# Designing a minibinder against XisI

The target is the XisI protein from Cyanophyceae.

Target sequence: MDRLEHYRESIKKFLKQYADSNQNSDISVQLVCDTENDRYLLLDIGWQNSRRVHDCIFHFDIIDGKIWLQENNTDLEIDEYLEEMGISPKEISLCAQVFRLRRVIVKQM

Starting binder sequence: SLDYLENYYSPERIHRMVFQIVRENMKKRMEENGWSKEKKQIVKERFKKISAAIGKMKINTVDDLVAEFVKRAKELLEEVK

Folding the sequences together gives this model.
């Protein structure tokens, strides 16, 4: 299995495992996989106290052979799950706004 | 200044991002220094409590939030060392 296909399978497996473990009677946990464009999302969709729930839990993209973590709206330590699948944190790219924050923190640590 | 983040993210999301990045850096330092699995677990559990405590503080800027997280992370690593 080449590296790109490994990324695809690992992301899908992680998201599916999370979805299966977090089922809710009022909120649908929906996996959206666009393998043609390498867009992988996990969404909370439903109704809570008459309020519409439509939230992104996770959003991964694969762009030019690199994993982009566009959204992690959890406190889960995703690094451990991905490392068990052979994906180190160094292989995950972050947007510029988060990258600047990371640089500042690394400098202070 | 890191206050620009408030234009893009909620206070809760900023807290989570800072927590996650500091935690990642602590894990890297523990791995580089050959810490045992047991010490890594102690740090993991205690840092969750530290994050919750910081969340109850009145911290007015993102720069101060980062400073508090970093300070307490370094103190924790030294205590468990």

All structures and effects on binding described here come from computation, and none has been measured in an experiment.

## The target's helix from Q97 to the chain end

What happens with R29Q? In the starting design, our first template, R29 of the binder's second helix donates a hydrogen bond to the backbone of M109, the target's terminal residue.

Predicted binding is about the same, and the template keeps R29. The shorter glutamine only grazes M109, so the lost hydrogen bond appears to contribute little.

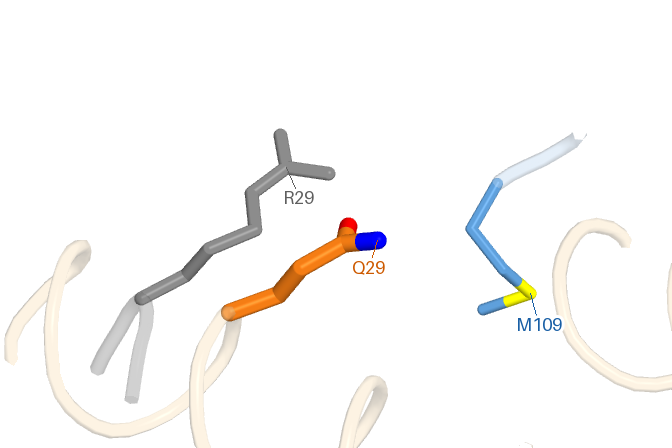
R29Q beside target M109, with the old side chain in gray, the new one in orange and target residues in blue. These views use one predicted model apiece and draw its polar contacts as dashes; the text counts only contacts that most of the models share.

How does L5D affect binding? L5, in the binder's first helix, lies against target Q97 and L101.

The variant is predicted to bind about as well, and the replacement is not kept. Aspartate makes no lasting contact with the target, binder Y4 loses its hydrogen bond to Q97, and binder Y8 leaves that residue. Meanwhile, binder F19 meets target D75 and binder Q20 bonds to the backbone of target N72. These gains may offset the losses.

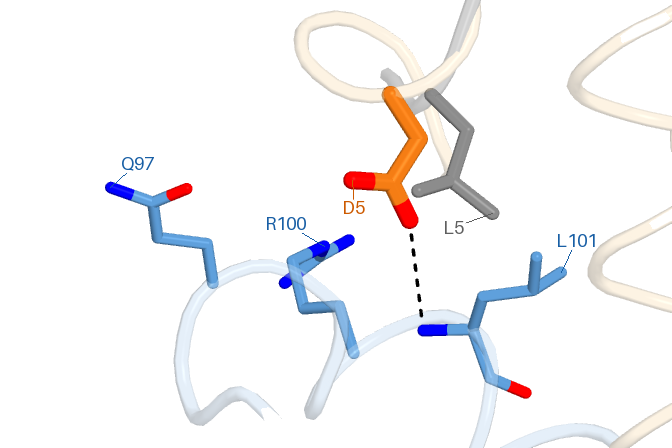
L5D with target Q97, R100 and L101.

What does K74N do? K74, in the binder's fourth helix, forms a hydrogen bond with the backbone of target Q108 and rests against M109.

Predicted binding hardly moves, so K74 stays. Asparagine only brushes those residues, and neighbouring binder A73 loses contact with M109. As with R29Q, loosening the hold on the target's chain end seems to cost little.

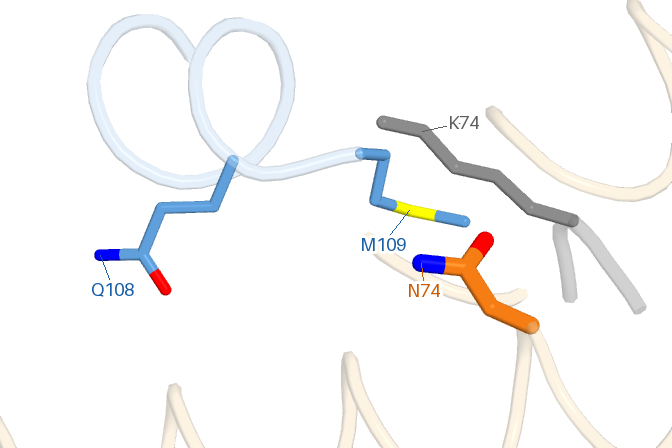
K74N with target Q108 and M109.

Consider M17Y, where the original methionine in the binder's second helix makes only glancing contact with target V98 and L101. What follows?

The design is neither a better nor a poorer predicted binder, and M17 remains. The tyrosine ring settles against V98, and binder Y9 reaches target Q97, but the backbone of binder S1 loses its hydrogen bond to target R100. The changes may simply cancel.

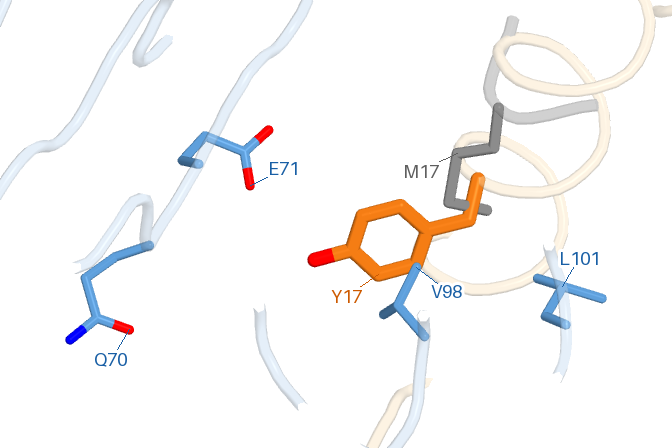
M17Y with target Q70, E71, V98 and L101.

Y4, in the binder's first helix, bonds to the backbone of target Q97 and lies against Q97 and R100. What is the effect of Y4T?

This step leaves predicted binding essentially level, and the template is unchanged. Threonine is much shorter and only skims R100. Elsewhere, binder Q20 gains a hydrogen bond to the backbone of target N72, and binder R23 meets target D75, which may make up for the missing ring.

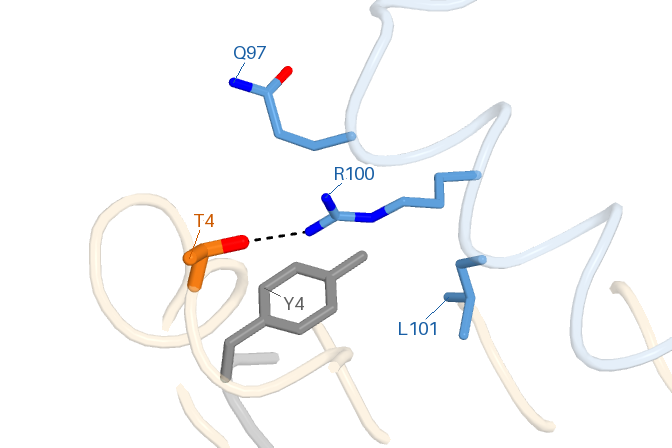
Y4T with target Q97, R100 and L101.

How does R29N fare, with asparagine in place of the binder arginine that bonds to the backbone of target M109?

Again the variant is predicted to bind much as the template does, and it is set aside. N29 has no persistent contact with the target, and binder A73 also comes away from M109. Together with R29Q, this suggests that the starting design does not depend on a long, positive side chain here.

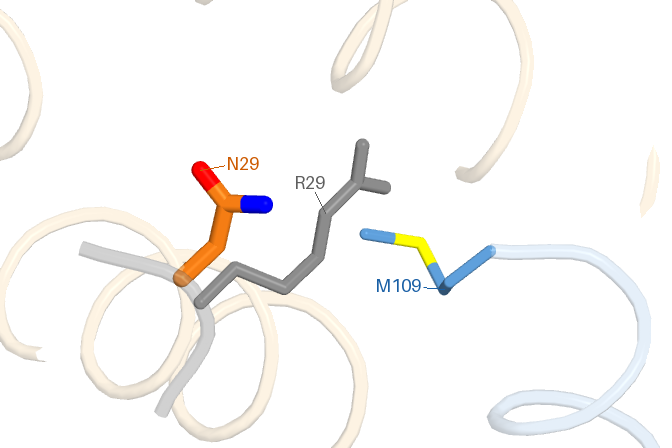
R29N with target M109.

What about L5T, which puts a small polar side chain where binder L5 touches target Q97 and L101?

There is no clear change in predicted binding, so L5 stays. Threonine does not hold on to the target. Binder S1 and Y4 lose their hydrogen bonds to target R100 and Q97, and Y4 no longer lies against R100. The contacts do not explain why these losses are tolerated.

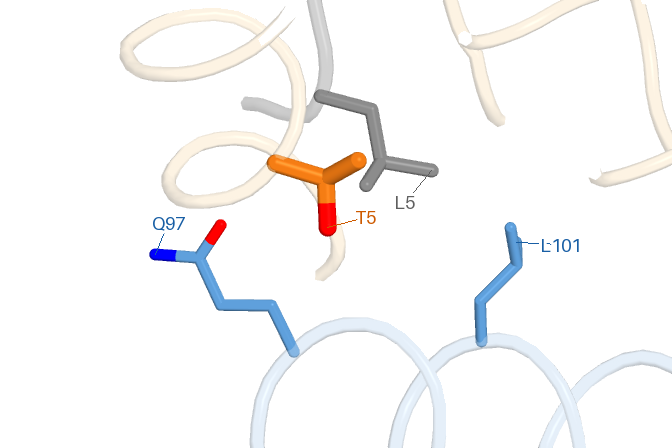
L5T with target Q97 and L101.

A67, in the binder's fourth helix, is only just within reach of target Q108. What does A67S bring?

Predicted binding is unaffected, and alanine is retained. Serine remains on the fringe of Q108, and its hydroxyl finds no hydrogen-bond partner on the target. The position is probably too peripheral for so small a change to matter.

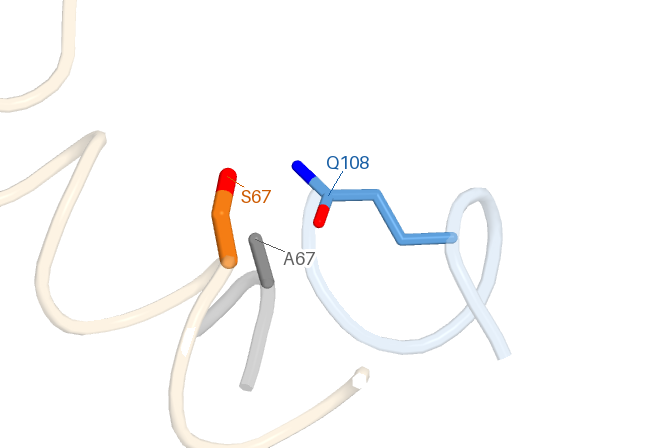
A67S with target Q108.

## The patch around target L101 and I105

I21, in the binder's second helix, sits against target L101, R102 and I105. What happens with I21L, which keeps the side chain's size but moves its branch point?

The variant is predicted to bind better and becomes the template. Leucine touches the same target residues. Binder Q20 gains a hydrogen bond to the backbone of target N72 and binder K27 comes to rest on target E77, while binder V66 leaves target I105.

Leucine branches farther from the backbone than isoleucine and generally suits a helix better. It may therefore fit this largely nonpolar patch more comfortably and help seat the rest of the helix.

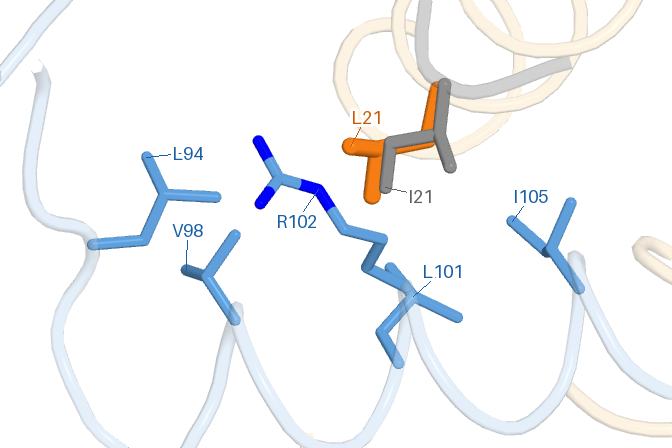
I21L with target L94, V98, L101, R102 and I105.

What does L5D do now that the template carries L21? Binder L5 still lies against target Q97 and L101.

This time predicted binding is weaker, and L5 is kept. Aspartate again makes no lasting contact, and binder Y4 and Y8 suffer the same losses at Q97 as before. Binder S1 also loses its bond to target R100, although binder Y9 reaches Q97 and L21 reaches target V98.

The earlier gains at target N72 and D75 do not recur, and the N72 bond is already part of this template, so there may be less to offset the damage. A replacement tolerated in one design can carry a cost in a close relative.

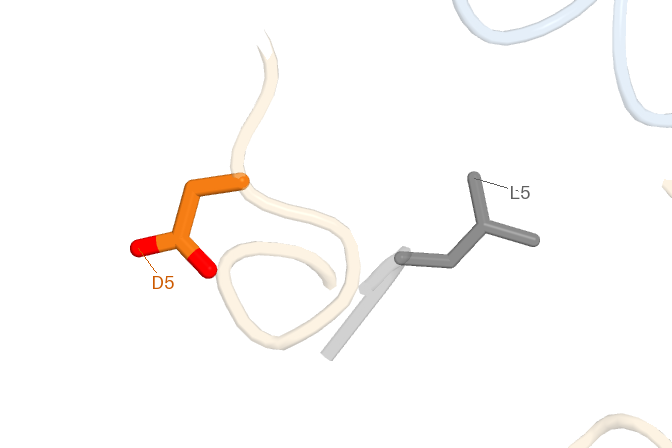
L5D with the old binder laid onto the new pose, where no target residue is close enough to be drawn.

## The target's N73–E77 loop and Q108

R16, in the binder's second helix, touches target N73 and forms a hydrogen bond with it. How does R16L change things?

Predicted binding is much stronger, and the design with both L21 and L16 becomes the template. Leucine gives up the hydrogen bond but lies along target N73, T74 and D75.

Even a polar loop offers nonpolar surface, such as the methyl group of threonine. A compact leucine may cover that surface at less cost than a flexible arginine, which must shed water and lose freedom of movement as it binds.

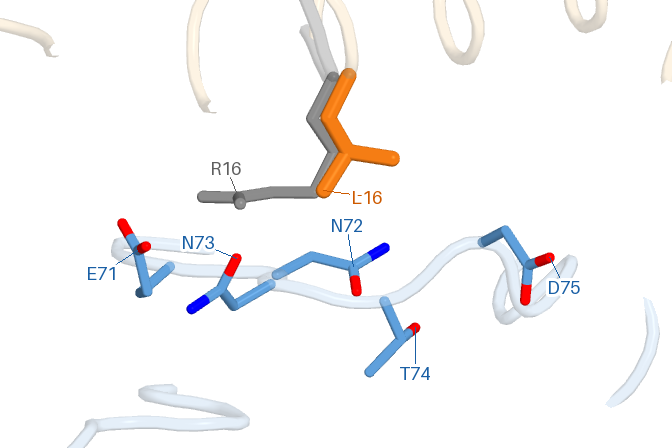
R16L with target E71, N72, N73, T74 and D75.

What comes of A67E, which adds length and a negative charge where binder A67 just grazes target Q108?

The variant is an equally good predicted binder, near enough, and A67 stays. Glutamate makes no more of Q108 than alanine or serine did. This side chain probably remains mostly in solvent.

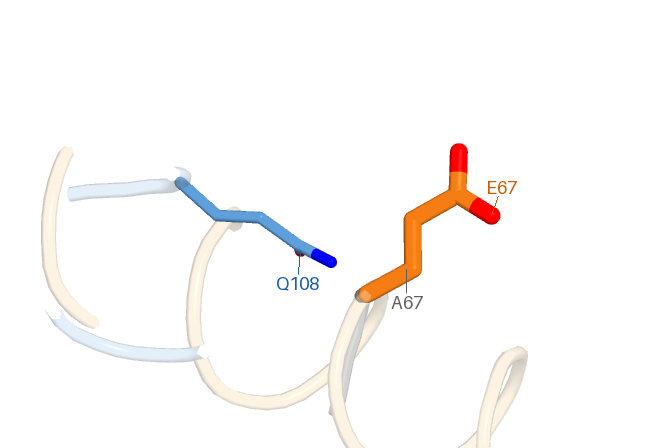
A67E with target Q108.

In the current template, R23 of the binder's second helix bonds to the backbone of target D75 and lies against E77. What is the result of R23E?

The variant is predicted to bind far worse, so arginine stays. E23 has no stable contact with the target. The losses spread along the helix: binder R13 gives up its salt bridge with target E71, and binder L16 leaves target N73 and T74.

Glutamate cannot donate arginine's hydrogen bond, and its negative charge is likely repelled by D75 and E77. This step changes both properties at once, so it does not separate their effects.

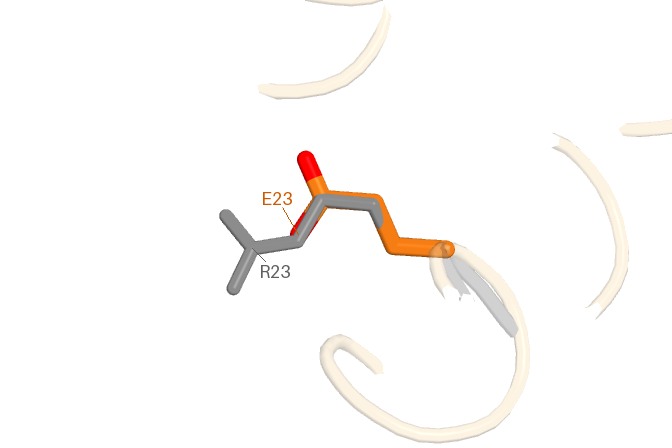
R23E with the old binder laid onto the new pose, and no target residue near enough to be shown.

## Target Q97, L101 and the chain end

What does Y4A do? Binder Y4 still bonds to the backbone of target Q97 and rests on Q97 and R100.

The design is a poorer predicted binder, and the template keeps Y4. Alanine makes no lasting contact with the target, and a new hydrogen bond from binder R13 to the backbone of target N72 evidently does not compensate.

Y4T also removed the ring, without a clear penalty, but it did so in the starting design and came with different gains along the target's loop. The ring seems useful in this template, though the two steps cannot distinguish the effect of the side chain from that of its background.

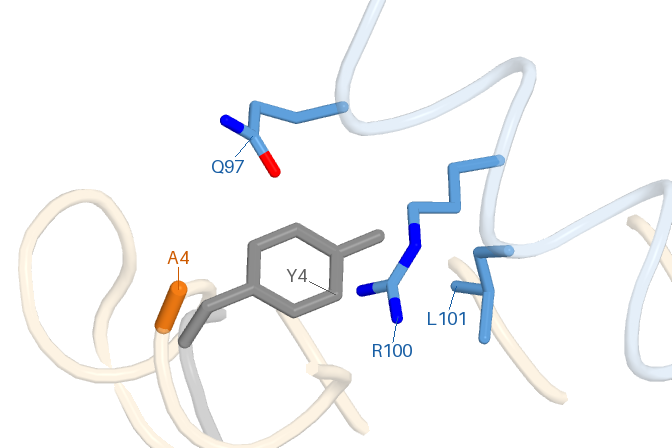
Y4A with target Q97, R100 and L101.

V18, in the binder's second helix, rests against target L101. How does V18L, which adds one carbon, turn out?

Predicted binding is much weaker, and V18 is retained. Leucine still touches L101, binder L21 reaches target V98, and binder R13 bonds to the backbone of target N72. However, binder Y4 loses its hydrogen bond to target Q97, and binder K44 no longer lies against target E77.

Changes at such distant sites suggest that the extra bulk shifts how the binder sits, although the contacts alone do not account for so large a drop.

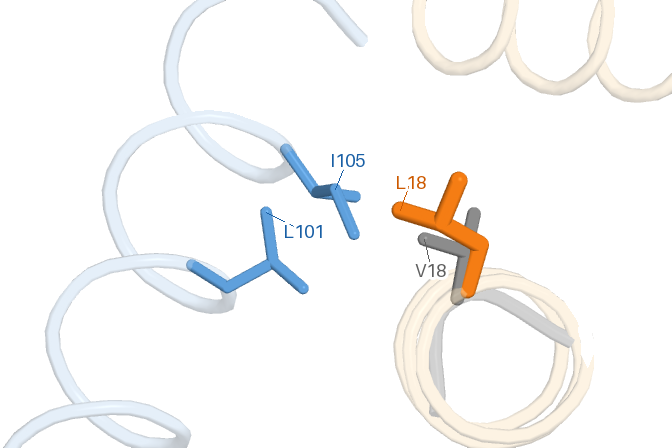
V18L with target L101 and I105.

Binder K74 bonds to the backbone of target Q108 and touches M109. What does K74R do?

The variant is predicted to bind about the same, and lysine stays. Arginine, also long and positive, reproduces both interactions. Since K74N was tolerated in the starting design as well, this position appears undemanding.

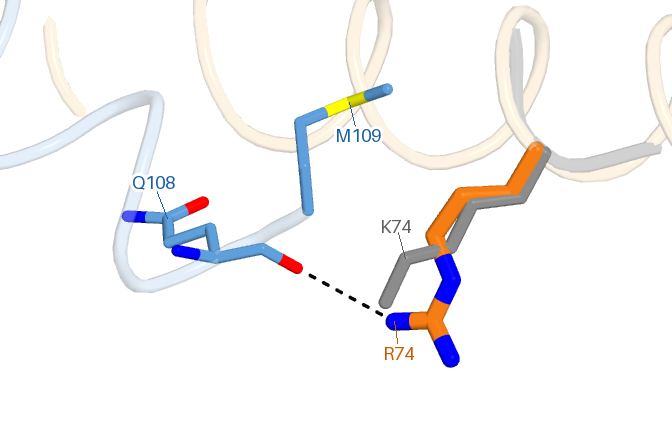
K74R with target Q108 and M109.

## The design as a whole

The best design carries I21L/R16L. It is predicted to bind far better than the starting design, and its interface is modelled with confidence.

Final binder sequence: SLDYLENYYSPERIHLMVFQLVRENMKKRMEENGWSKEKKQIVKERFKKISAAIGKMKINTVDDLVAEFVKRAKELLEEVK

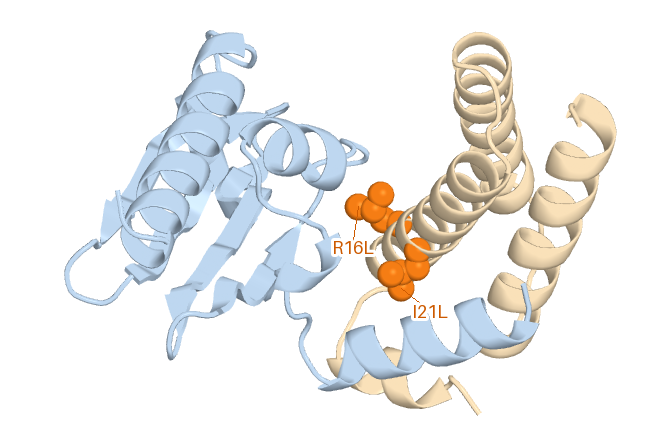
The whole final complex, with the target in pale blue, the binder in pale orange and the side chains that differ from the start as orange spheres.

## What XisI wants from a binder

The predictions favor a binder whose second helix spans the target's L101–I105 patch and its N73–E77 loop. Against the patch, they prefer leucine to isoleucine at binder position 21, and valine to the bulkier leucine at 18. Against the loop, they strongly prefer leucine to arginine at 16, and arginine to glutamate at 23.

Positive side chains suit the target's acidic stretch in the final model: binder R13 pairs with E71, K27 with E77, D79 and E80, and K44 with E77. Binder E24 complements target R102, and binder Q20 bonds to the backbone at N72 and T74. None of these binder positions was varied, so their individual worth is unknown.

Near target Q97, the predictions favor keeping binder Y4 and L5, whose replacement was tolerated in the starting design but costly in the improved templates. Binder positions 17, 29, 67 and 74 accept the replacements tried without clear gain or loss. The main things the predictions advise against are a negative charge at 23, extra bulk at 18, and stripping the first helix of its ring and leucine.